Mutating a nanobody against a bacterial V-type ATPase F subunit

The target was the F subunit of a bacterial vacuolar H+-transporting two-sector ATPase, or possibly one domain of it. Its site was an exposed, largely hydrophobic strand flanked by helices bearing charged and nonpolar side chains. Nothing was assayed, so all structures and effects on binding here were model predictions.

Target sequence: MDFYVIGDEHMVLGFGLVGIPGTIVSSGDQMLDEIKSVIEKNVKIIMVNERIADSVRDKIETMILKMDFPLVIEIPDRNGPLPDRKSLRELLKSSIGFSL

Starting nanobody: QVQLQESGGGLVMTGGSLRLSCAVSGRTISRLAMAWFRQAPGKEREFVSGMSWSGGSTYSADSVKDRFTISRDKTKNTVYLQMNSLKPEDTAVYYCAARVILFVSNYAEPSKYAYWGQGTQVTVSS

Computed backbone of the complex, before any changes:
């Protein structure tokens, strides 16, 4: 399952340690532009920083409403970078019921 | 374009049961996070129960967790709230809500849901 991270430096670098690519953004508008770009990469799951996504959530919803993929998951700062892929599987299972 | 329509509300005696339904159109419920909220007169809308988009995780407010169960039927594209052991305090308008973006936490905040039904009245009498 292909993943991509769009968030602040801490989130992107943290997920990078477990091999998940990402882009550091500092605003909701930058996040929207990056989601548009990432959609073209045939990615299945986009994880976005909740704080940054908050101002553009309705626009993200509209963008992905008619698509089967990608799934977009908001990750709060408290659930920041995970130490490994096992922890990512647990987060996805508990939050959205997704089994890897 | 996501549309939600609640049904199944009504008048019921204390200790009784009701099952609410939320028919969904415009998107499969397999790609939605769904929740039930309620609003009593003069009170703010409060979270009742929610379900992840895959149906693998459910969560409920403490006040209802032993009595209310959220479930779904993918073939009918419908979400249910089974309400047992009803109390007068459960009297409210019950709303079905949905969102496309998935959340790790904060699933109990009404502001996180983009789509809402019109609500169905549940009245529990003594």

The binder's CDR3 lay along the strand, with L102 and V104 making backbone hydrogen bonds to target V72 and E74. Binder V100 and I101 leaned on the helix around target E61, while CDR1 reached target L65 and D68, and CDR2 met target I96. Each variant was made from the template, the best design up to that point, and all mutations were in the binder.

With S54->N, F103->L and S105->G, predicted association with the target improved. In CDR2, position 54 gave up its hydrogen bonds to target I96 and G97. The smaller L103 stayed on target E74 but left R57, and G105 lost a faint contact with target P76. These losses did not explain the gain, though glycine may have eased the loop's fit. This variant became the template.

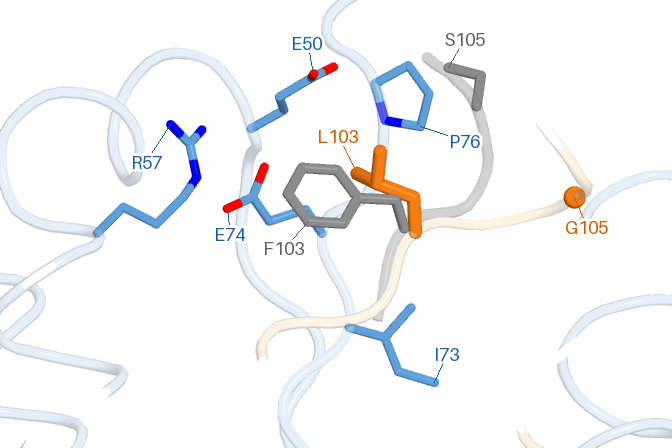
F103->L and S105->G near target R57, E74 and P76, with old side chains gray, new ones orange and target residues blue. Throughout, dashed lines are the polar contacts of just the one model drawn; the text counts only contacts that most of the models share.

Under G26->A and L103->F, computed affinity went down. The restored phenylalanine lay against target E74, as leucine had. The pose shifted, and binder R27, next to the new alanine, traded its hold on target I64 and L65 for a salt bridge to D68. Either mutation could have been responsible.

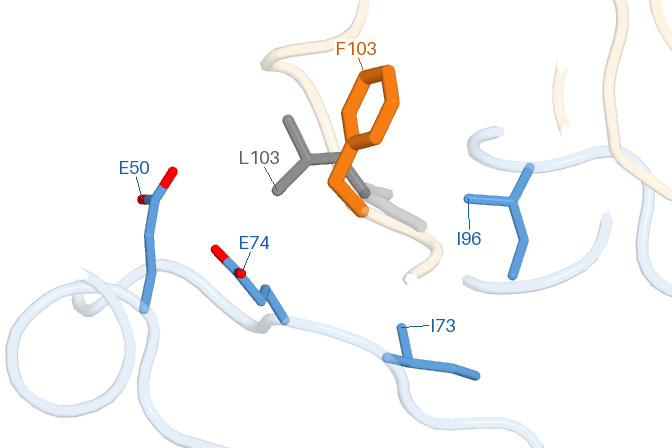
L103->F near target E50, I73 and E74.

The A33->S, Y115->R variant seemed, in the model, to bind more strongly than the template. Position 33 made no lasting contact either way. At 115, a hydrogen bond and packing against target E61 became a salt bridge, and the pose shifted. Pairing that helix glutamate with a positive charge plausibly helped, and both mutations were carried forward.

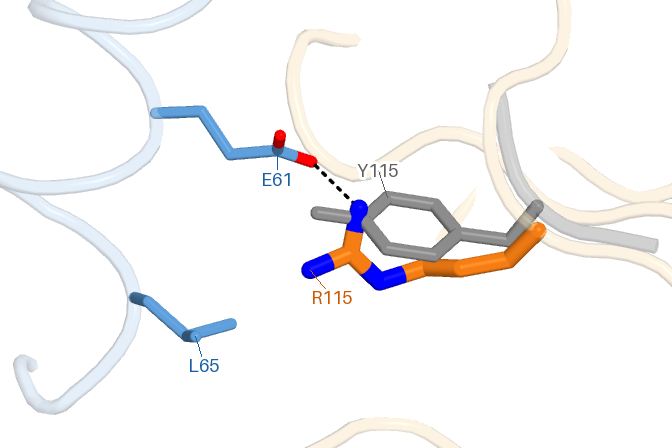
Y115->R beside target E61 and L65.

Tried G105->S and R115->Y; binding held about steady, per model. Tyrosine again hydrogen-bonded to target E61 and rested against it, serine grazed target P76, and binder W53 and V104 gained packing. The salt bridge thus looked replaceable in this setting. The template stayed.

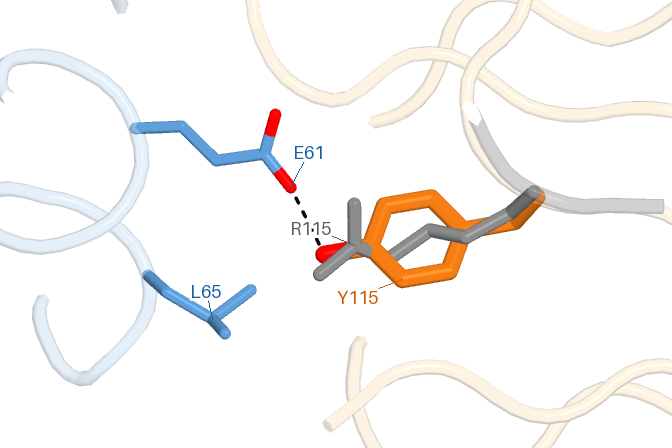
R115->Y beside target E61 and L65.

After S57->T, V100->F and L102->N, the binder was predicted to bind far more loosely, and it could not be placed reliably. V100 had fitted against target E61, I64 and L65, and L102 had covered target L71 and I73. A bulky ring may have crowded the helix, while an amide would poorly match the nonpolar strand.

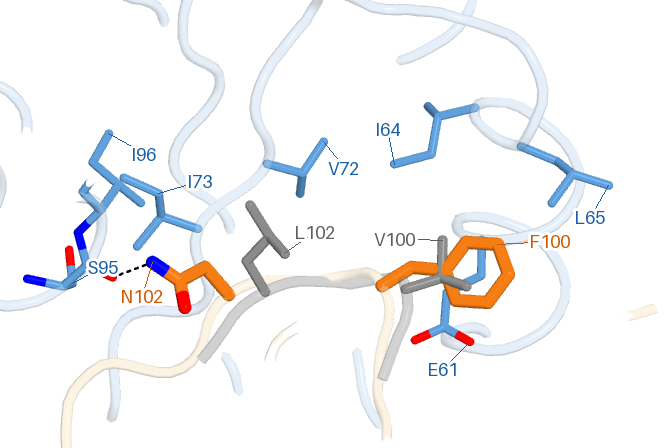
V100->F and L102->N near target E61, I64, V72 and I73.

Modelled engagement of the target by the R31->I, S57->Q, V104->I variant waned. I31 still touched target L71 but lacked arginine's hydrogen bond to the D68 backbone. Position 104 moved from target S95 to I73 and L91, and Q57 made no stable contact. The lost CDR1 bond may have outweighed the new hydrophobic packing.

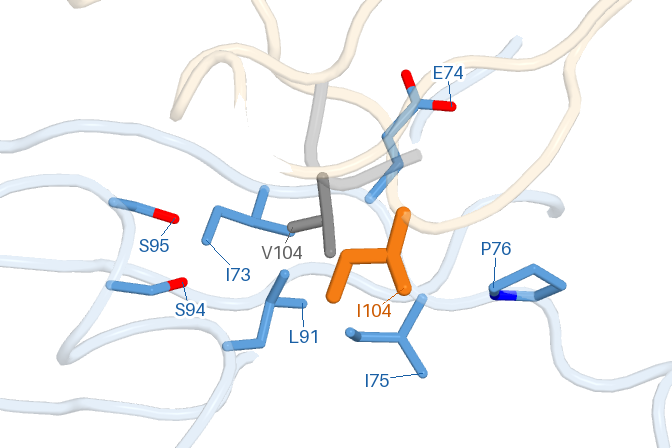
V104->I among target I73, L91 and S95.

With V100->G and V104->M, predicted association deteriorated sharply. Glycine made a backbone hydrogen bond to target E61 but had no side chain to cover I64 and L65, and binder R115 lost its salt bridge. Methionine reached target I73 and L91, apparently without making up for the uncovered helix.

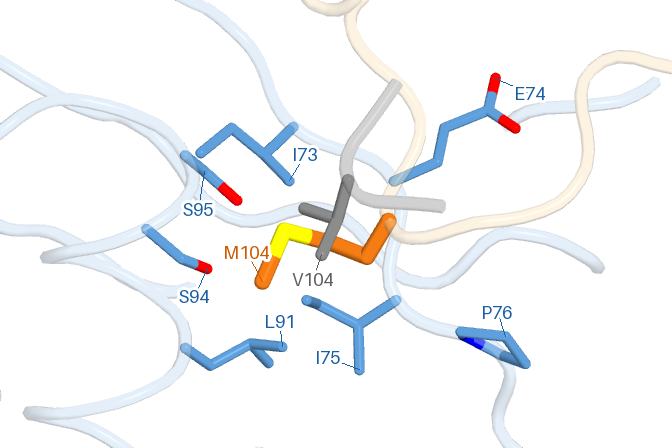
V104->M among target I73, L91 and S95.

Under I101->T, L102->T and V104->F, computed affinity went far down. T101 hydrogen-bonded to target E74 but gave up packing on R57, I60 and E61. T102 kept the strand pairing and lost target L71, while F104 met target I73 and I75. New polar bonds seemed a poor exchange for buried hydrocarbon.

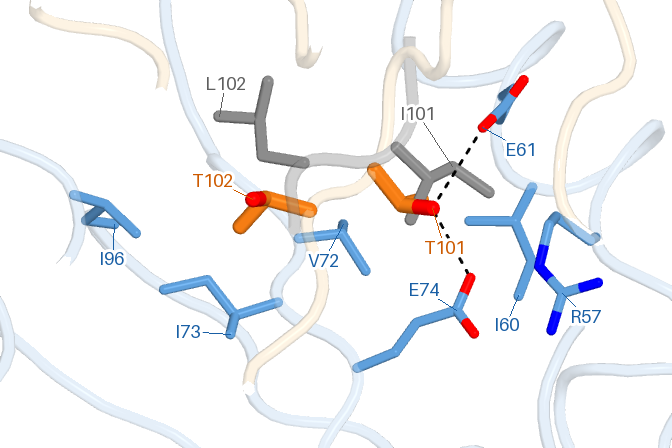
I101->T and L102->T near target I60, V72, I73 and E74.

The R27->P, R31->K, R99->M variant was predicted to bind much less strongly than the template. Proline, having no donor, only rested on target L65 where arginine had bonded to its backbone. K31 bonded to target M67 instead of D68, M99 lost the salt bridge to target E74, and the pose moved. Weakened CDR1 anchoring was one possible cause.

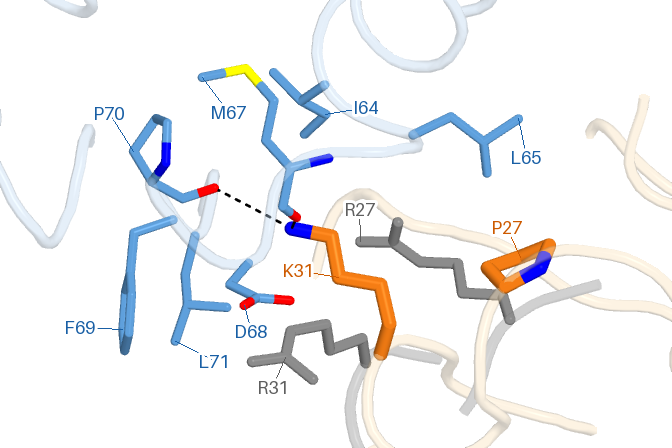
R27->P and R31->K near target L65, M67 and D68.

Tried G105->S, E109->R and R115->Y; binding dropped steeply, per model. Y115 now only brushed target E61 and L65. Since the serine and tyrosine together had been neutral, the comparison pointed to E109->R. Neither residue at 109 held a steady target contact, so the cost may have been indirect, perhaps through the shape of CDR3.

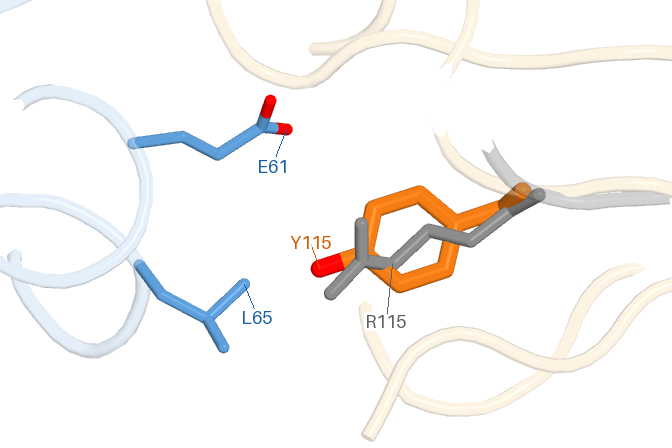
R115->Y with target E61 and L65.

After R27->K, R99->Y and R115->L, the binder was expected to bind much more loosely. Lysine kept a hydrogen bond to the target L65 backbone and added one to M67. Y99 settled on target R57 and E61, but the salt bridges from binder 99 to E74 and from 115 to E61 both vanished. Losing two positive charges near these glutamates may have been costly.

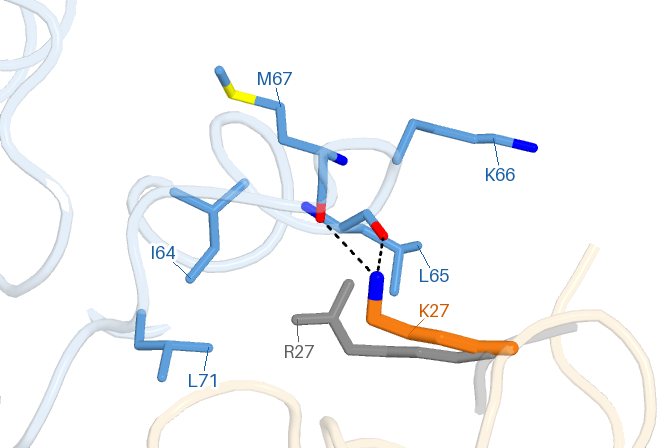
R27->K near target I64, L65 and M67.

Computed engagement by the R31->Y, I101->R variant waned severely, leaving no dependable pose. I101 had nestled among target R57, I60, E61, V72 and E74, between helix and strand. Arginine there would probably bury a long, charged group beside target R57, and tyrosine may not have reproduced binder R31's bond to target D68.

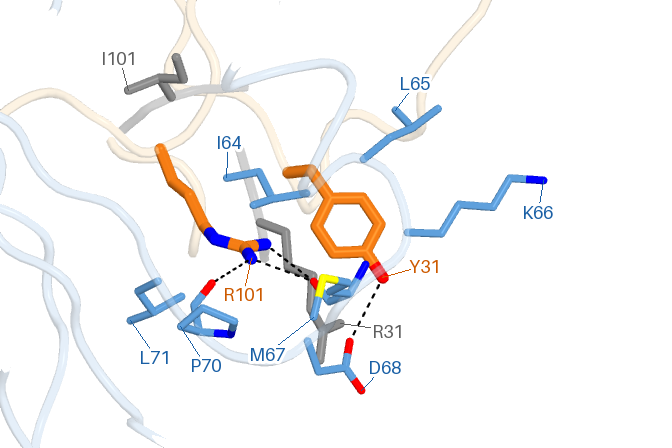
R31->Y and I101->R, with target I64, D68 and L71.

With V100->L and R115->Y, predicted association deteriorated greatly. Leucine touched the same target residues as valine, E61, I64 and L65, while tyrosine barely reached E61. Because R115->Y had been tolerated alongside G105->S, suspicion fell on the longer leucine, though its contacts showed no obvious defect.

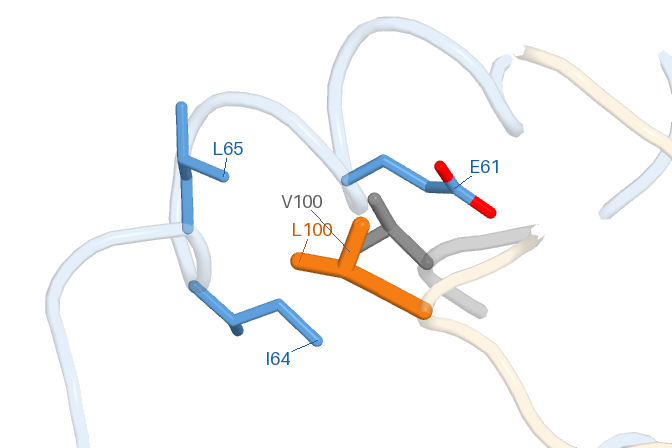
V100->L against target E61, I64 and L65.

Under R27->A, V100->S and K112->R, modelled affinity fell a long way, and no trustworthy complex emerged. Alanine removed the side chain that had bonded to target L65, and serine put a small polar group at the helix's nonpolar patch. Arginine kept the charge that had paired with target E50, so it seemed the mildest change.

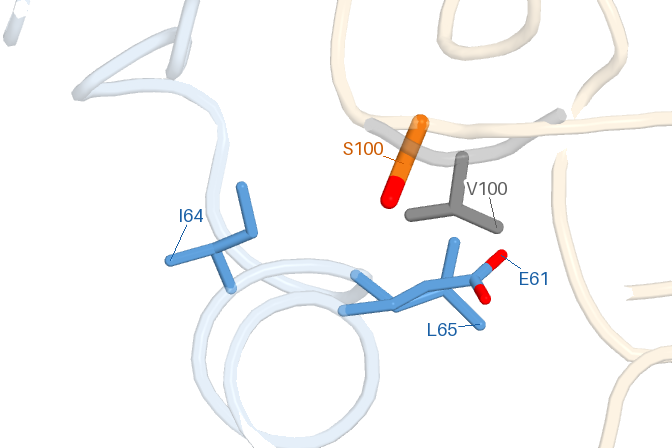
V100->S with target E61, I64 and L65.

The R27->Y, I101->V variant seemed, by prediction, to bind far less strongly than the template. Tyrosine lay on target L65 without the backbone hydrogen bond. Valine, one carbon shorter than isoleucine, kept most of its neighbours but lost target R57. Either loss could have mattered, and extra CDR2 contacts with target I96 and F98 did not compensate.

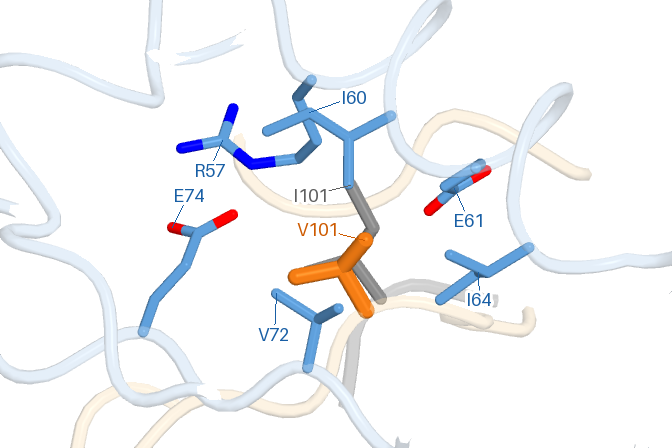
I101->V among target R57, I60, V72 and E74.

Tried I101->D, V104->F and R115->Y; binding dropped heavily, per model, and the binder's placement was uncertain. Aspartate would have put a negative charge between target E61 and E74 while removing the packing on I60 and V72. Phenylalanine at binder 104 may have added crowding.

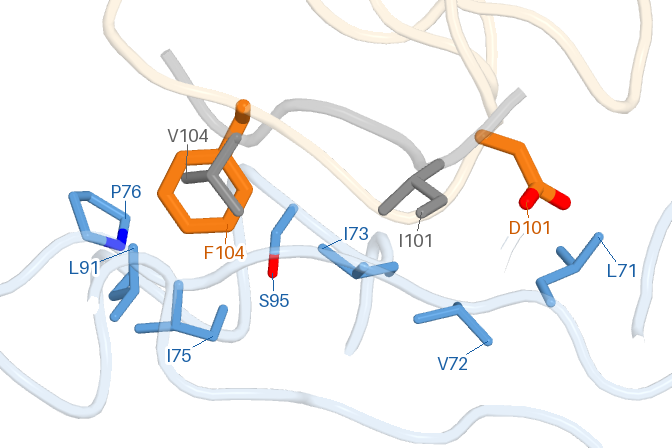
I101->D and V104->F laid onto the template's pose, near target V72, I73 and L91.

After S57->T, L102->A and R115->Y, the binder was predicted to hold much more loosely. Alanine retained the backbone bonds to target V72 and E74 and touched I73 and I96, but lost L71. T57 skimmed target S94, and the bridge from 115 to target E61 was gone. Strand pairing alone appeared insufficient.

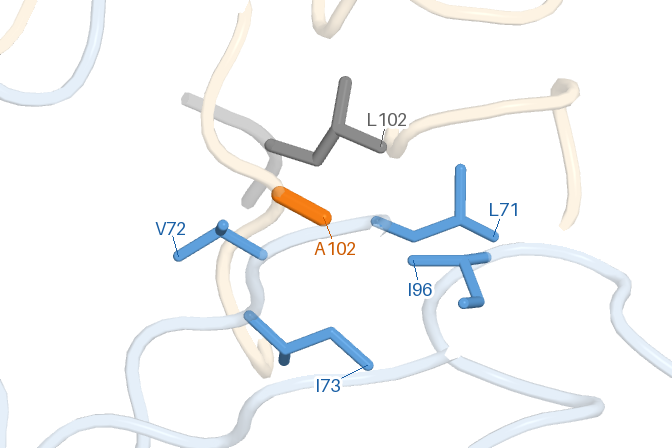
L102->A near target L71, V72, I73 and I96.

Modelled engagement by the N54->Y, R99->F, R115->L variant waned markedly. Y54 found target F98 and L115 found target L65, while F99 hardly touched target E61. The pose shifted, and both arginine salt bridges were again lost, suggesting that hydrophobic groups suited this acidic edge poorly.

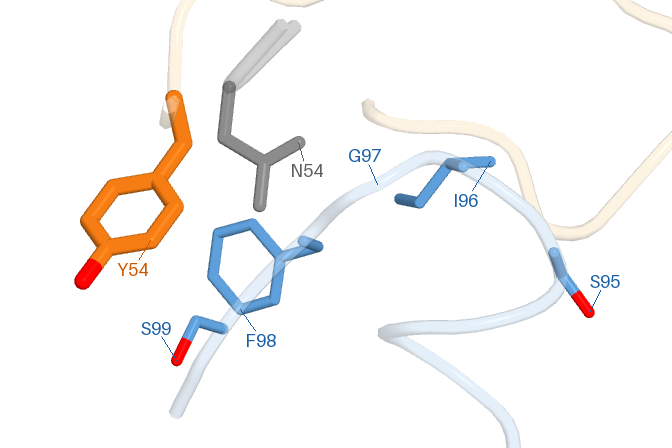
N54->Y near target I96, G97 and F98.

With T28->P, R99->S and P110->E, predicted association improved. R99 had bridged to target E74 but also sat near the like charge of target R57, whereas serine hydrogen-bonded to target E61. The backbones of binder V100 and I101 bonded to E61 too, and V104 gained target P76. A small polar residue may have relieved repulsion and let CDR3 settle. Positions 28 and 110 made no lasting contact, though the proline changes could have altered loop shape. All three mutations were kept.

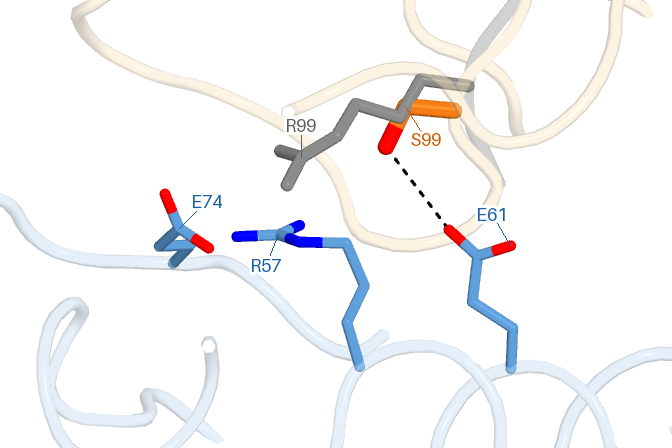
R99->S among target R57, E61 and E74.

That variant was the best overall, with a confidently modelled interface and far better predicted binding than the start. It carried T28->P, A33->S, S54->N, R99->S, F103->L, S105->G, P110->E and Y115->R.

Final nanobody: QVQLQESGGGLVMTGGSLRLSCAVSGRPISRLSMAWFRQAPGKEREFVSGMSWNGGSTYSADSVKDRFTISRDKTKNTVYLQMNSLKPEDTAVYYCAASVILLVGNYAEESKYARWGQGTQVTVSS

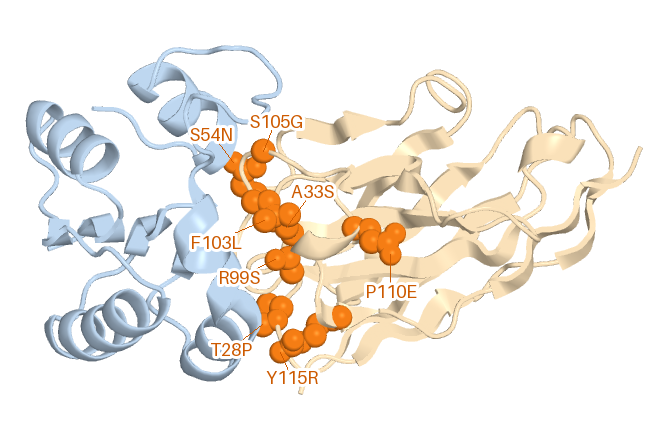
The final complex, with the target pale blue, the binder pale orange and side chains that differ from the start as orange spheres.

The predictions favored a CDR3 paired by its backbone to target V72 and E74 and carrying closely sized aliphatic side chains: V100 on the helix, I101 between helix and strand, L102 over target L71 and I73, and V104 toward target P76 and L91. Around that core, they favored a small polar residue at binder 99 and arginine at 115 facing target E61, although tyrosine at 115 was once tolerated. They also favored keeping binder K112 near target E50, and R27 and R31 as hydrogen-bond donors to the target stretch from I64 to D68. Changes to avoid were resizing the core or making it polar, replacing the CDR1 arginines, placing hydrophobic residues at both 99 and 115, and putting arginine at 109. Because the mutations came in groups, most of these single-position preferences remained inferences.